# Side-chain replacements in a nanobody modelled against a KfrB domain

## The starting design

The target is a KfrB domain-containing protein from Neisseria gonorrhoeae, and the binder is a 116-residue nanobody. All structures and binding effects described here are computed, and none has been measured.

Target sequence: MEAEKQRVLVLNKQHLFETEKDGKWITQAVKPAPANMKPGIYLLHTAKSPQDSVRYEGQIVFQNDSYVYQKTRQSIVTYPCPLSAPVPSVGEVV

Starting nanobody: EVQLVESGGGLVQAGGSLRLSCAASGSISNVLATGWYRQAPGKQRVVVASINSQGSIYYSNSVKGRFTISRDNAKNTVYLQMNSLKPEDTAVYYCWLLEPGFQFYWGQGTQVTVSS

Predicted structure:
Amino acid sequence: MEAEKQRVLVLNKQHLFETEKDGKWITQAVKPAPANMKPGIYLLHTAKSPQDSVRYEGQIVFQNDSYVYQKTRQSIVTYPCPLSAPVPSVGEVV
Amino acid sequence: EVQLVESGGGLVQAGGSLRLSCAASGSISNVLATGWYRQAPGKQRVVVASINSQGSIYYSNSVKGRFTISRDNAKNTVYLQMNSLKPEDTAVYYCWLLEPGFQFYWGQGTQVTVSS
Repeated sequence: MEAEKQRVLVLNKQHLFETEKDGKWITQAVKPAPANMKPGIYLLHTAKSPQDSVRYEGQIVFQNDSYVYQKTRQSIVTYPCPLSAPVPSVGEVV
Repeated sequence: EVQLVESGGGLVQAGGSLRLSCAASGSISNVLATGWYRQAPGKQRVVVASINSQGSIYYSNSVKGRFTISRDNAKNTVYLQMNSLKPEDTAVYYCWLLEPGFQFYWGQGTQVTVSS
């Protein structure tokens, strides 16, 4: 049972959250994309946990009940942060 | 910089309990979130439990109902009460902390081994 691959696709000012199943990307949610979010593909499943005591700069590209995803210049970093935490919104650069 | 030190790990038989503690060198009152990862040999590190600044709590499905996260802001300490332990819970458990500026800290870990 594998729903391992996840991405955000930003296209036409839309933010599409998608999961991969059997070689096909399936849209799970659509929201308006923030104006400052670059169109393209953000591969969430490639995200790494942050290194201890390292500060990363970059834009928040996705968040769910348990994690926040930040695009840095080189990679995506994911932080454990539960719902309703006072976190930056998707699109905010931190 | 915040330093985190885990304690309370050890060897326990299946069905037993352990309580992990995580002492932080600074205040945890205003962090965005704090909680626990675990990493089993050869596997990726995964979130076990977290608690945010407003008291909202997340548990992974594999531990929900068996583990309880709590924190004591006056003592800058985070706890994980682990009940009904299973061999599958065997892992190194890491305490972590996320500050408002997205600075992230984690400790050296404490080994939990659950024998059958």

Numbering runs sequentially along each chain and follows no antibody scheme. In the starting model, binder F102 in CDR3 rests against target I60, V68, Y79, P88 and V94, a largely nonpolar patch. Binder residues 103 to 106 follow the target's P50–R55 loop, and the backbone of binder F104 hydrogen-bonds to that of target S53. Binder Y37, V47, W96 and F104 gather around target P80. CDR1 and CDR2 meet the target's C81–P88 loop, while binder Y58 lies against target S66.

Replacements always refer to the binder. Each mutant is built on, and compared with, the baseline, meaning the best design so far.

## CDR3 and the neighbouring loops

G101L with Y105N, both in CDR3, is predicted to be neutral. Leucine leans on target R55, which glycine only grazes, and asparagine trades the tyrosine's packing on target S53 for a hydrogen bond. Binder W106 gains contact with target Q51, but binder Q103 loses its bond to the target S53 backbone. The gains and losses may offset each other, and the starting design remains the baseline.

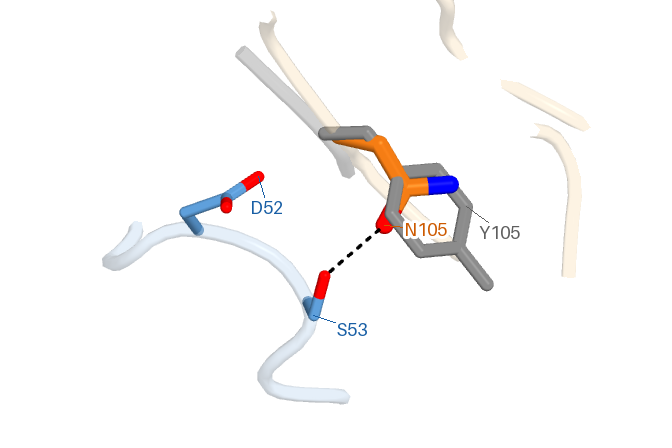
Y105N beside target D52 and S53, with the old side chain in gray, the new one in orange and target residues in blue. Here and below, any dashes link polar atoms that lie close in one sampled model; a bond that most other predictions lack is treated as absent in the text.

A mutant combining I51L, S53F and S56D in CDR2 with F104I in CDR3 underperforms in silico. It cannot be placed reliably on the target, so its contacts are unknown. The original CDR2 residues only brush the target, whereas F104 lies against target P50, Y79 and P80. A branched isoleucine might fit there less well, but any of the replacements could be responsible.

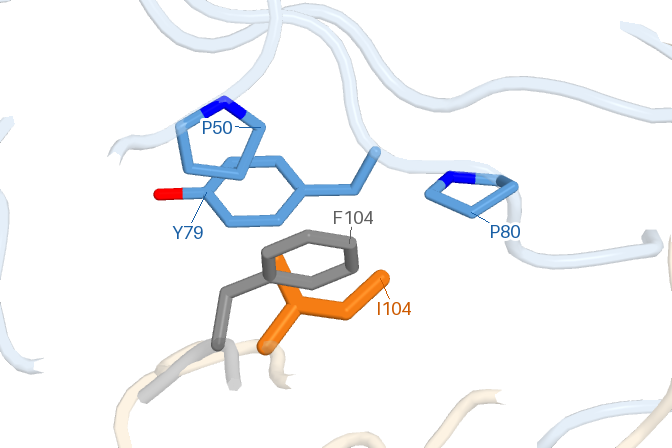
F104I with target P50, Y79 and P80.

Together, S50A, F102L, Q103S and F104Y are predicted to be deleterious, and the binding position becomes uncertain. The mutant alters both CDR3 rings that meet target Y79, shortens the side chain lying along target S53 and R55, and removes a hydroxyl beside target P82. These effects cannot be separated.

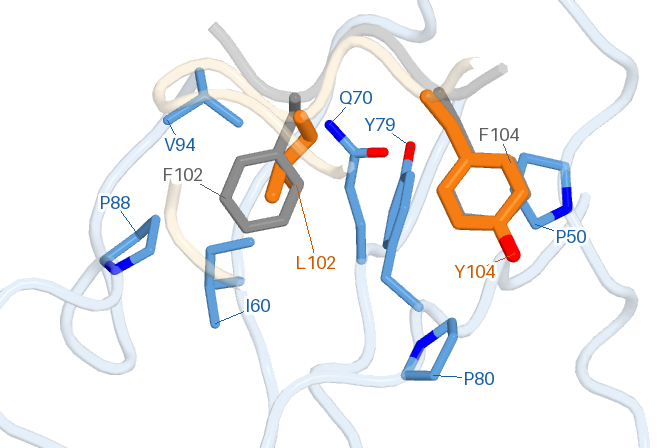
F104Y and F102L with target P50, I60, Q70, Y79, P80, P88 and V94.

The CDR3 pair L98I and G101F underperforms the baseline in silico and yields no dependable model of the complex. Binder L98 normally contacts target Y79 and C81. Moving its branch closer to the backbone may disturb that fit, or a ring at position 101 may be awkward beside target R55.

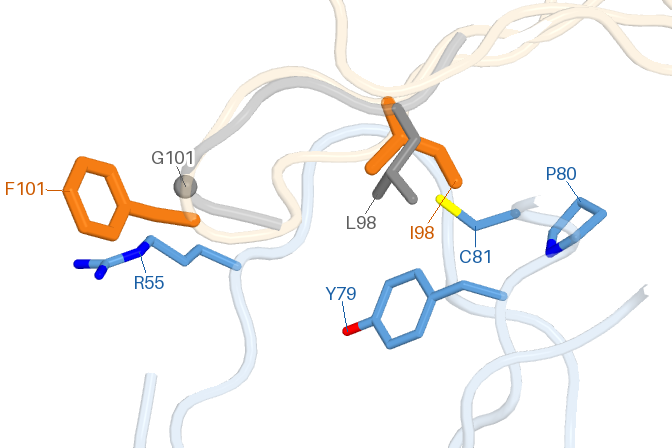
L98I and G101F with target R55, Y79, P80 and C81.

The combination of S56L, W96V, F104W and Y105K is predicted to be deleterious, with no well-defined placement. Binder W96 and F104 both contact target P80 in the baseline, and shrinking one while enlarging the other plausibly reshapes the surface that receives this proline. The leucine near target P82 and the lysine near target S53 could also contribute.

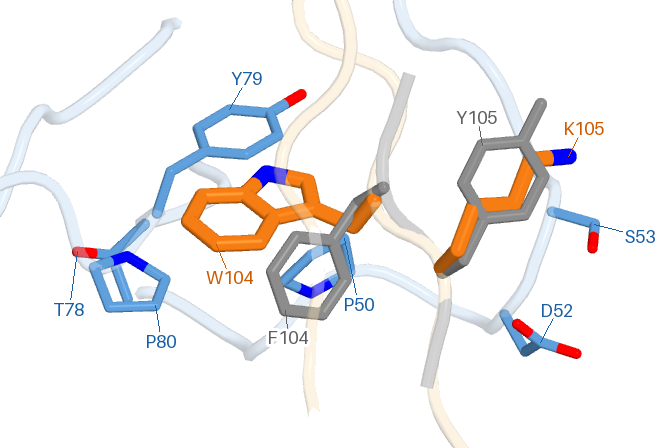
F104W and Y105K, laid onto the baseline pose, with target P50, D52, S53, T78, Y79 and P80.

With L32Y, N52Q, Y58G and Y105R, the design underperforms in silico and its orientation is unresolved. Binder N52 ordinarily hydrogen-bonds to the backbone of target L83, a geometry that the longer glutamine may not reproduce. Glycine also removes the side chain that meets target S66, while the other replacements alter residues facing target P86 and S53.

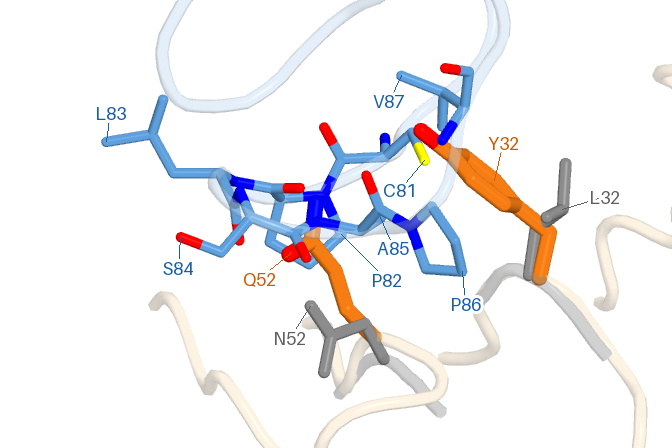
N52Q and L32Y, laid onto the baseline pose, with the target segment from C81 to V87.

## The target's C81–P88 loop and nonpolar patch

A33I in CDR1, paired with Y105F in CDR3, is predicted to be deleterious. No trustworthy arrangement emerges. The small binder A33 sits directly against target C81, so isoleucine may crowd the loop, although the loss of the tyrosine hydroxyl near target S53 is not tested separately.

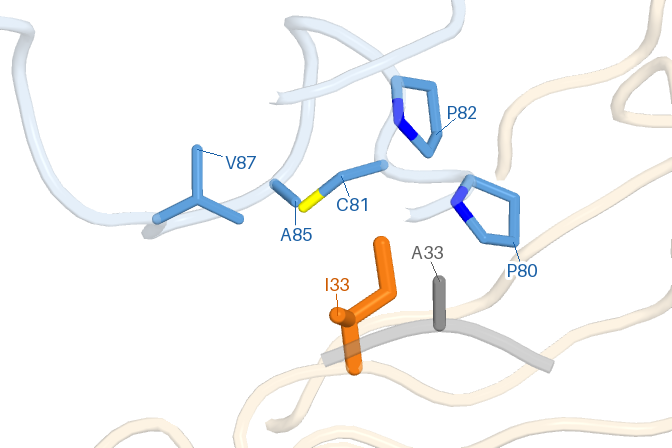
A33I with target P80, C81, P82, A85 and V87.

The mutant carrying S50P and F102S underperforms in silico and lacks a reliable binding mode. Serine at 102 offers little nonpolar surface to the patch around target Y79 and V94. Proline at 50, next to target P82, also removes a backbone hydrogen-bond donor and could distort the binder's own strand.

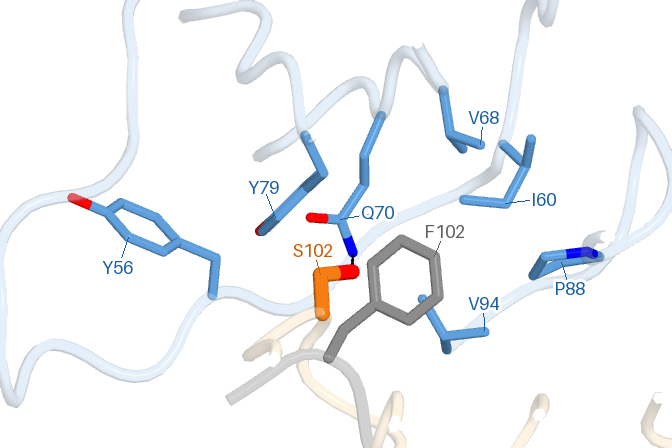
F102S with target Y56, I60, V68, Q70, Y79, P88 and V94.

For A33N with F102Y, the predicted effect is deleterious, and the model does not settle on a position. Each replacement adds a polar group to a nonpolar contact: an amide beside target C81 and a hydroxyl near target I60 and V68. Burying such groups without hydrogen-bond partners is generally costly, which may explain the result.

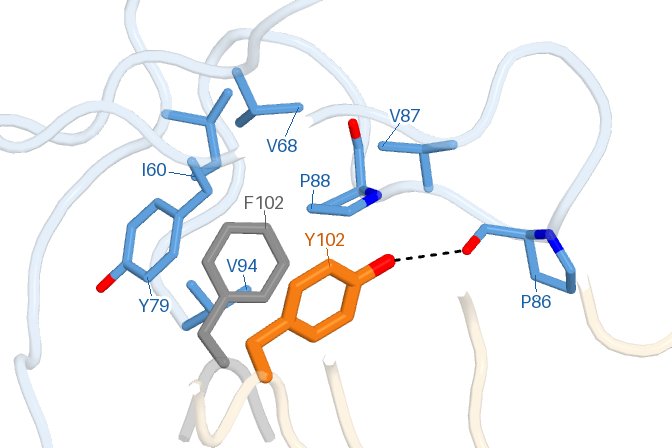
F102Y with target I60, V68, Y79, P86, V87, P88 and V94.

## CDR2 and the surface around target P80

The CDR2 replacements S56G and Y58L outperform the baseline in silico by a wide margin. Tyrosine at 58 contacts target S66, whereas leucine also reaches target Y67 and P80. Glycine at 56, like the serine before it, only skims the target. Binder Y37 gains a hydrogen bond to target S49, and binder S50 gains one to the target P80 backbone. In CDR3, L98 leaves target C81, and Q103 and F104 shift their hydrogen bonds from target S53 to V54.

The compact leucine may allow a closer fit, though a contribution from glycine cannot be excluded. Both replacements enter the baseline.

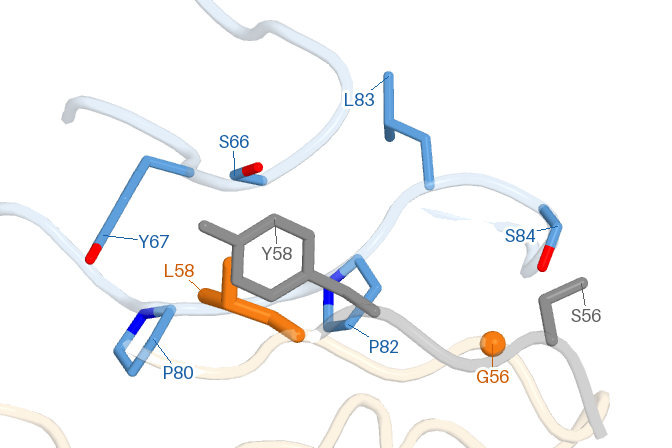
Y58L and S56G with target S66, Y67, P80, P82, L83 and S84.

## CDR3 along target S53, R55 and Y79

G101P with Y105H is predicted to be strongly deleterious. In this baseline, the backbone of binder G101 hydrogen-bonds to target R55. Proline loses that bond and only grazes target P88, while histidine gives up the tyrosine's faint contact with target S53. The recently gained bonds from binder Y37 and S50 also disappear. Binder F104 and W106 pick up target P80 and Q51, apparently without making up the difference.

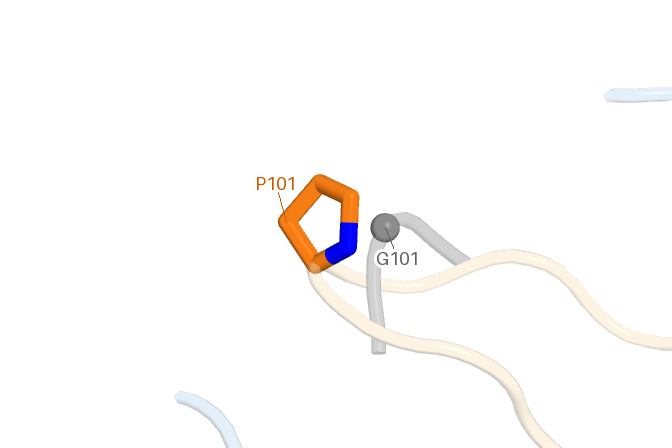
G101P, with no target residue close enough to be drawn.

The set L32Y, L58Y, F102Y and Q103V underperforms heavily in silico, leaving the complex poorly defined. It undoes the leucine that reaches target Y67 and P80, returns a hydroxyl to the nonpolar patch and removes the glutamine that bonds to target V54. It also enlarges the residue facing target P86. No single cause can be assigned.

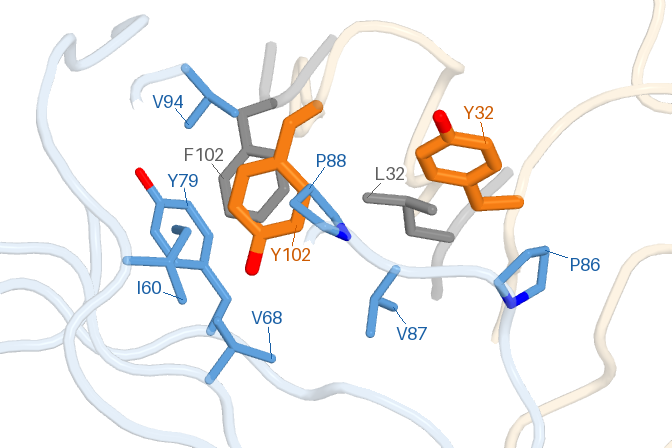
F102Y and L32Y with target I60, V68, Y79, P86, V87, P88 and V94.

Making F102L and F104L together is predicted to be highly deleterious, and no credible placement is found. Both phenylalanines contact target Y79 in the baseline. Removing the two rings at once may leave too little packing in this version of CDR3, although that does not show either ring to be indispensable.

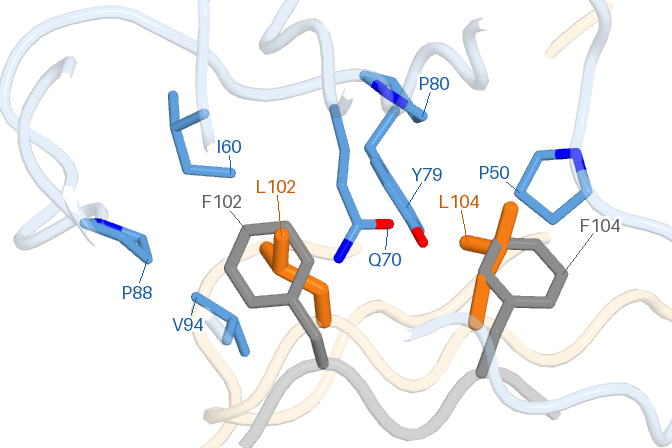
F102L and F104L with target P50, I60, Q70, Y79, P80, P88 and V94.

A mutant with T34V, Q54A, Q103V and F104L falls far short of the baseline in silico, and its position on the target is undetermined. Binder T34 has no lasting target contact, and binder Q54 lies against target S84. The CDR3 replacements alter adjacent residues that both hydrogen-bond to target V54, so a disturbance there is possible but unproven.

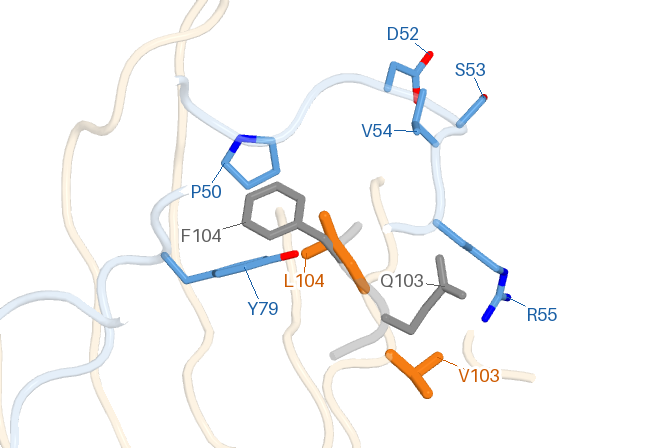
F104L and Q103V with target P50, D52, S53, V54, R55 and Y79.

L32Y, G101P, F102L and Q103I are together predicted to be beneficial. In CDR1, tyrosine lies against target P86, V87 and P88, a stretch that the leucine only brushes. Leucine at 102 keeps target Y79 and V94 and adds Q70, but gives up I60, V68 and P88. Proline rests on target R55 in place of the glycine's hydrogen bond, and isoleucine replaces the glutamine's bond to target V54 with packing on target S53 and R55.

Binder F104 regains its backbone bond to target S53, and binder A33 and L98 meet target P82 and C81, while the bonds from binder Y37 and S50 are lost. L32Y, G101P and F102L each appear in earlier mutants that underperform, so their value seems to depend on context. Binder Y32 may, for example, cover the part of the target that the smaller L102 vacates. All four are carried forward.

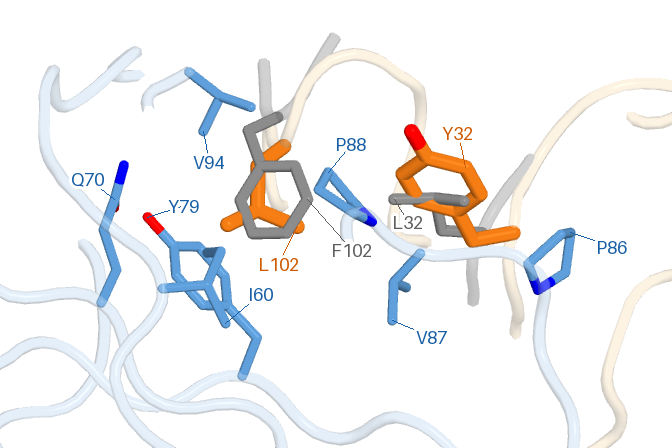
F102L and L32Y with target I60, Q70, Y79, P86, V87, P88 and V94.

## Target S66 and the flanking loops

L58N with L102V underperforms the new baseline sharply in silico. Asparagine only skims target D65, S66 and P82, whereas leucine sits against S66. Valine retains target Y79 and V94 and touches P88, but no longer reaches Q70. The result is consistent with a preference for leucine's length and nonpolar character at one or both positions.

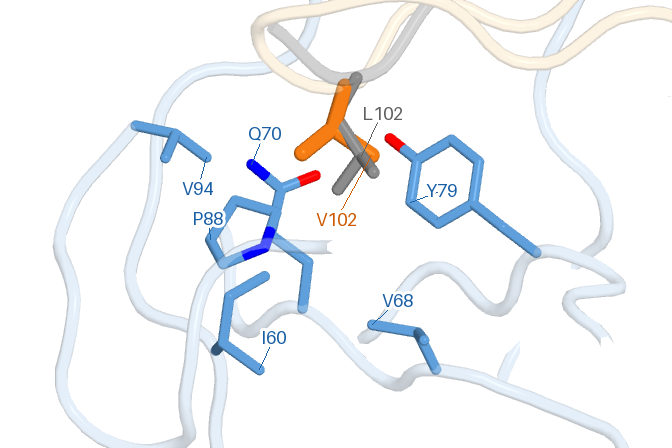
L102V with target I60, V68, Q70, Y79, P88 and V94.

The predicted effect of S50G with Y105H is neutral. Glycine loosens the contact with target P82, while histidine keeps the tyrosine's packing on target S53 and adds a hydrogen bond to it. Either both effects are small or they cancel, and neither replacement is retained from this mutant.

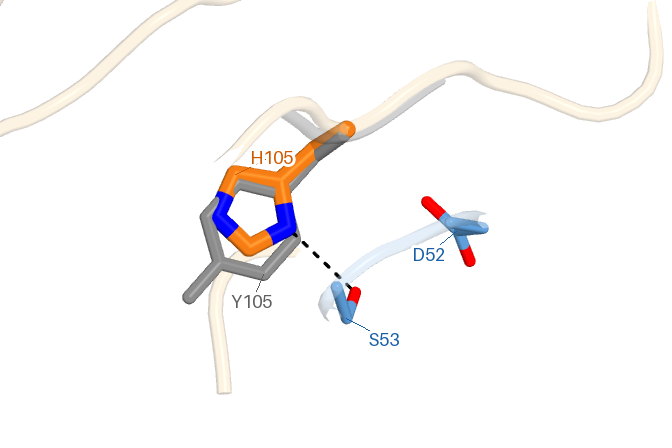
Y105H with target D52 and S53.

In CDR2, N52F with S53M is predicted to be severely deleterious, and no reliable pose remains. Binder N52 hydrogen-bonds to the backbone of target P82 and L83 and lies against target A85. Phenylalanine has no polar side-chain group to make those bonds and may crowd the loop. Methionine adds further bulk where binder S53 only brushes target P86.

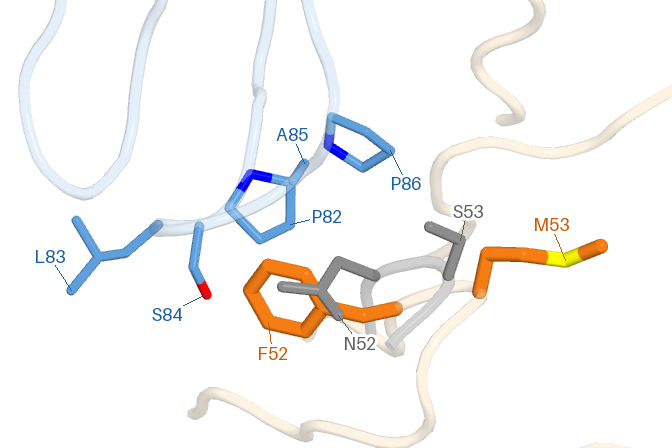
N52F and S53M with target P82, L83, S84, A85 and P86.

The CDR3 pair F104L and Y105H outperforms the baseline in silico. Leucine loses the phenylalanine's contact with target Y79 but keeps target P50 and P80 and the backbone bond to target S53. Histidine again adds a hydrogen bond to target S53 while preserving the packing there.

Since Y105H is neutral alongside S50G, the leucine may contribute, but neither replacement is tested alone. F104L underperforms in combinations on the previous baseline, so the remodelled CDR3 or binder Y32 may be what accommodates it. The contacts do not settle this. Both replacements are kept.

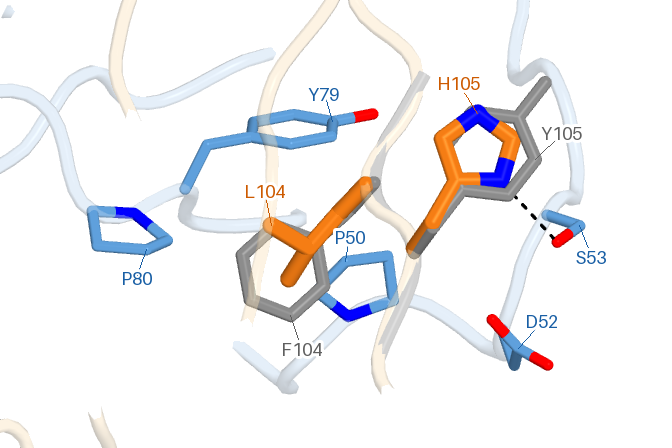
F104L and Y105H with target P50, D52, S53, Y79 and P80.

## The resulting interface

The best design carries L32Y, S56G, Y58L, G101P, F102L, Q103I, F104L and Y105H. It far outperforms the starting design in silico, and its interface is modelled with confidence.

Final nanobody: EVQLVESGGGLVQAGGSLRLSCAASGSISNVYATGWYRQAPGKQRVVVASINSQGGILYSNSVKGRFTISRDNAKNTVYLQMNSLKPEDTAVYYCWLLEPPLILHWGQGTQVTVSS

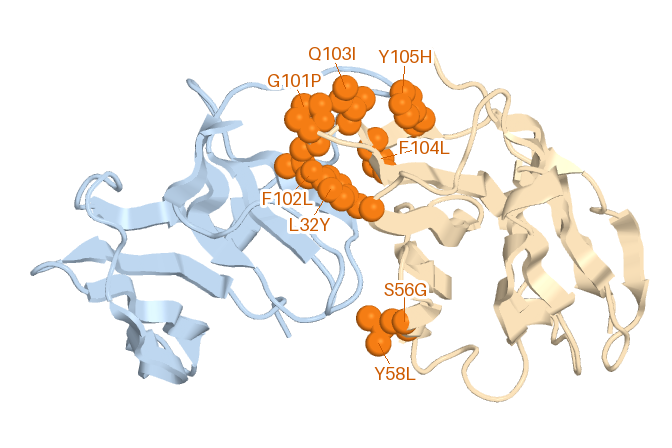
The whole final complex, with the target in pale blue, the binder in pale orange and side chains that differ from the start as orange spheres.

The predictions favor nonpolar packing around target Y79, P80 and V94, supplied by binder W96, L98, L102 and L104. Leucine serves at 102 and 104 in the company of binder Y32, P101 and I103, with the tyrosine covering target P86–P88 and the other two resting on target R55. Along the target's P50–R55 loop, the favored design also makes hydrogen bonds, from binder L104 and H105 to target S53 and from the binder W106 backbone to target D52. Elsewhere, the models prefer a small residue at binder 33 beside target C81 and P82, asparagine at 52 to bond with the target L83 backbone, and leucine at 58, accompanied by glycine at 56, against target S66.

The predictions argue against polar or shorter side chains at binder 102, larger ones at 33 or 52, and giving up leucine at 58. Because every mutant combines replacements, these preferences are inferences, and the favored CDR1 and CDR3 residues are best treated as a set.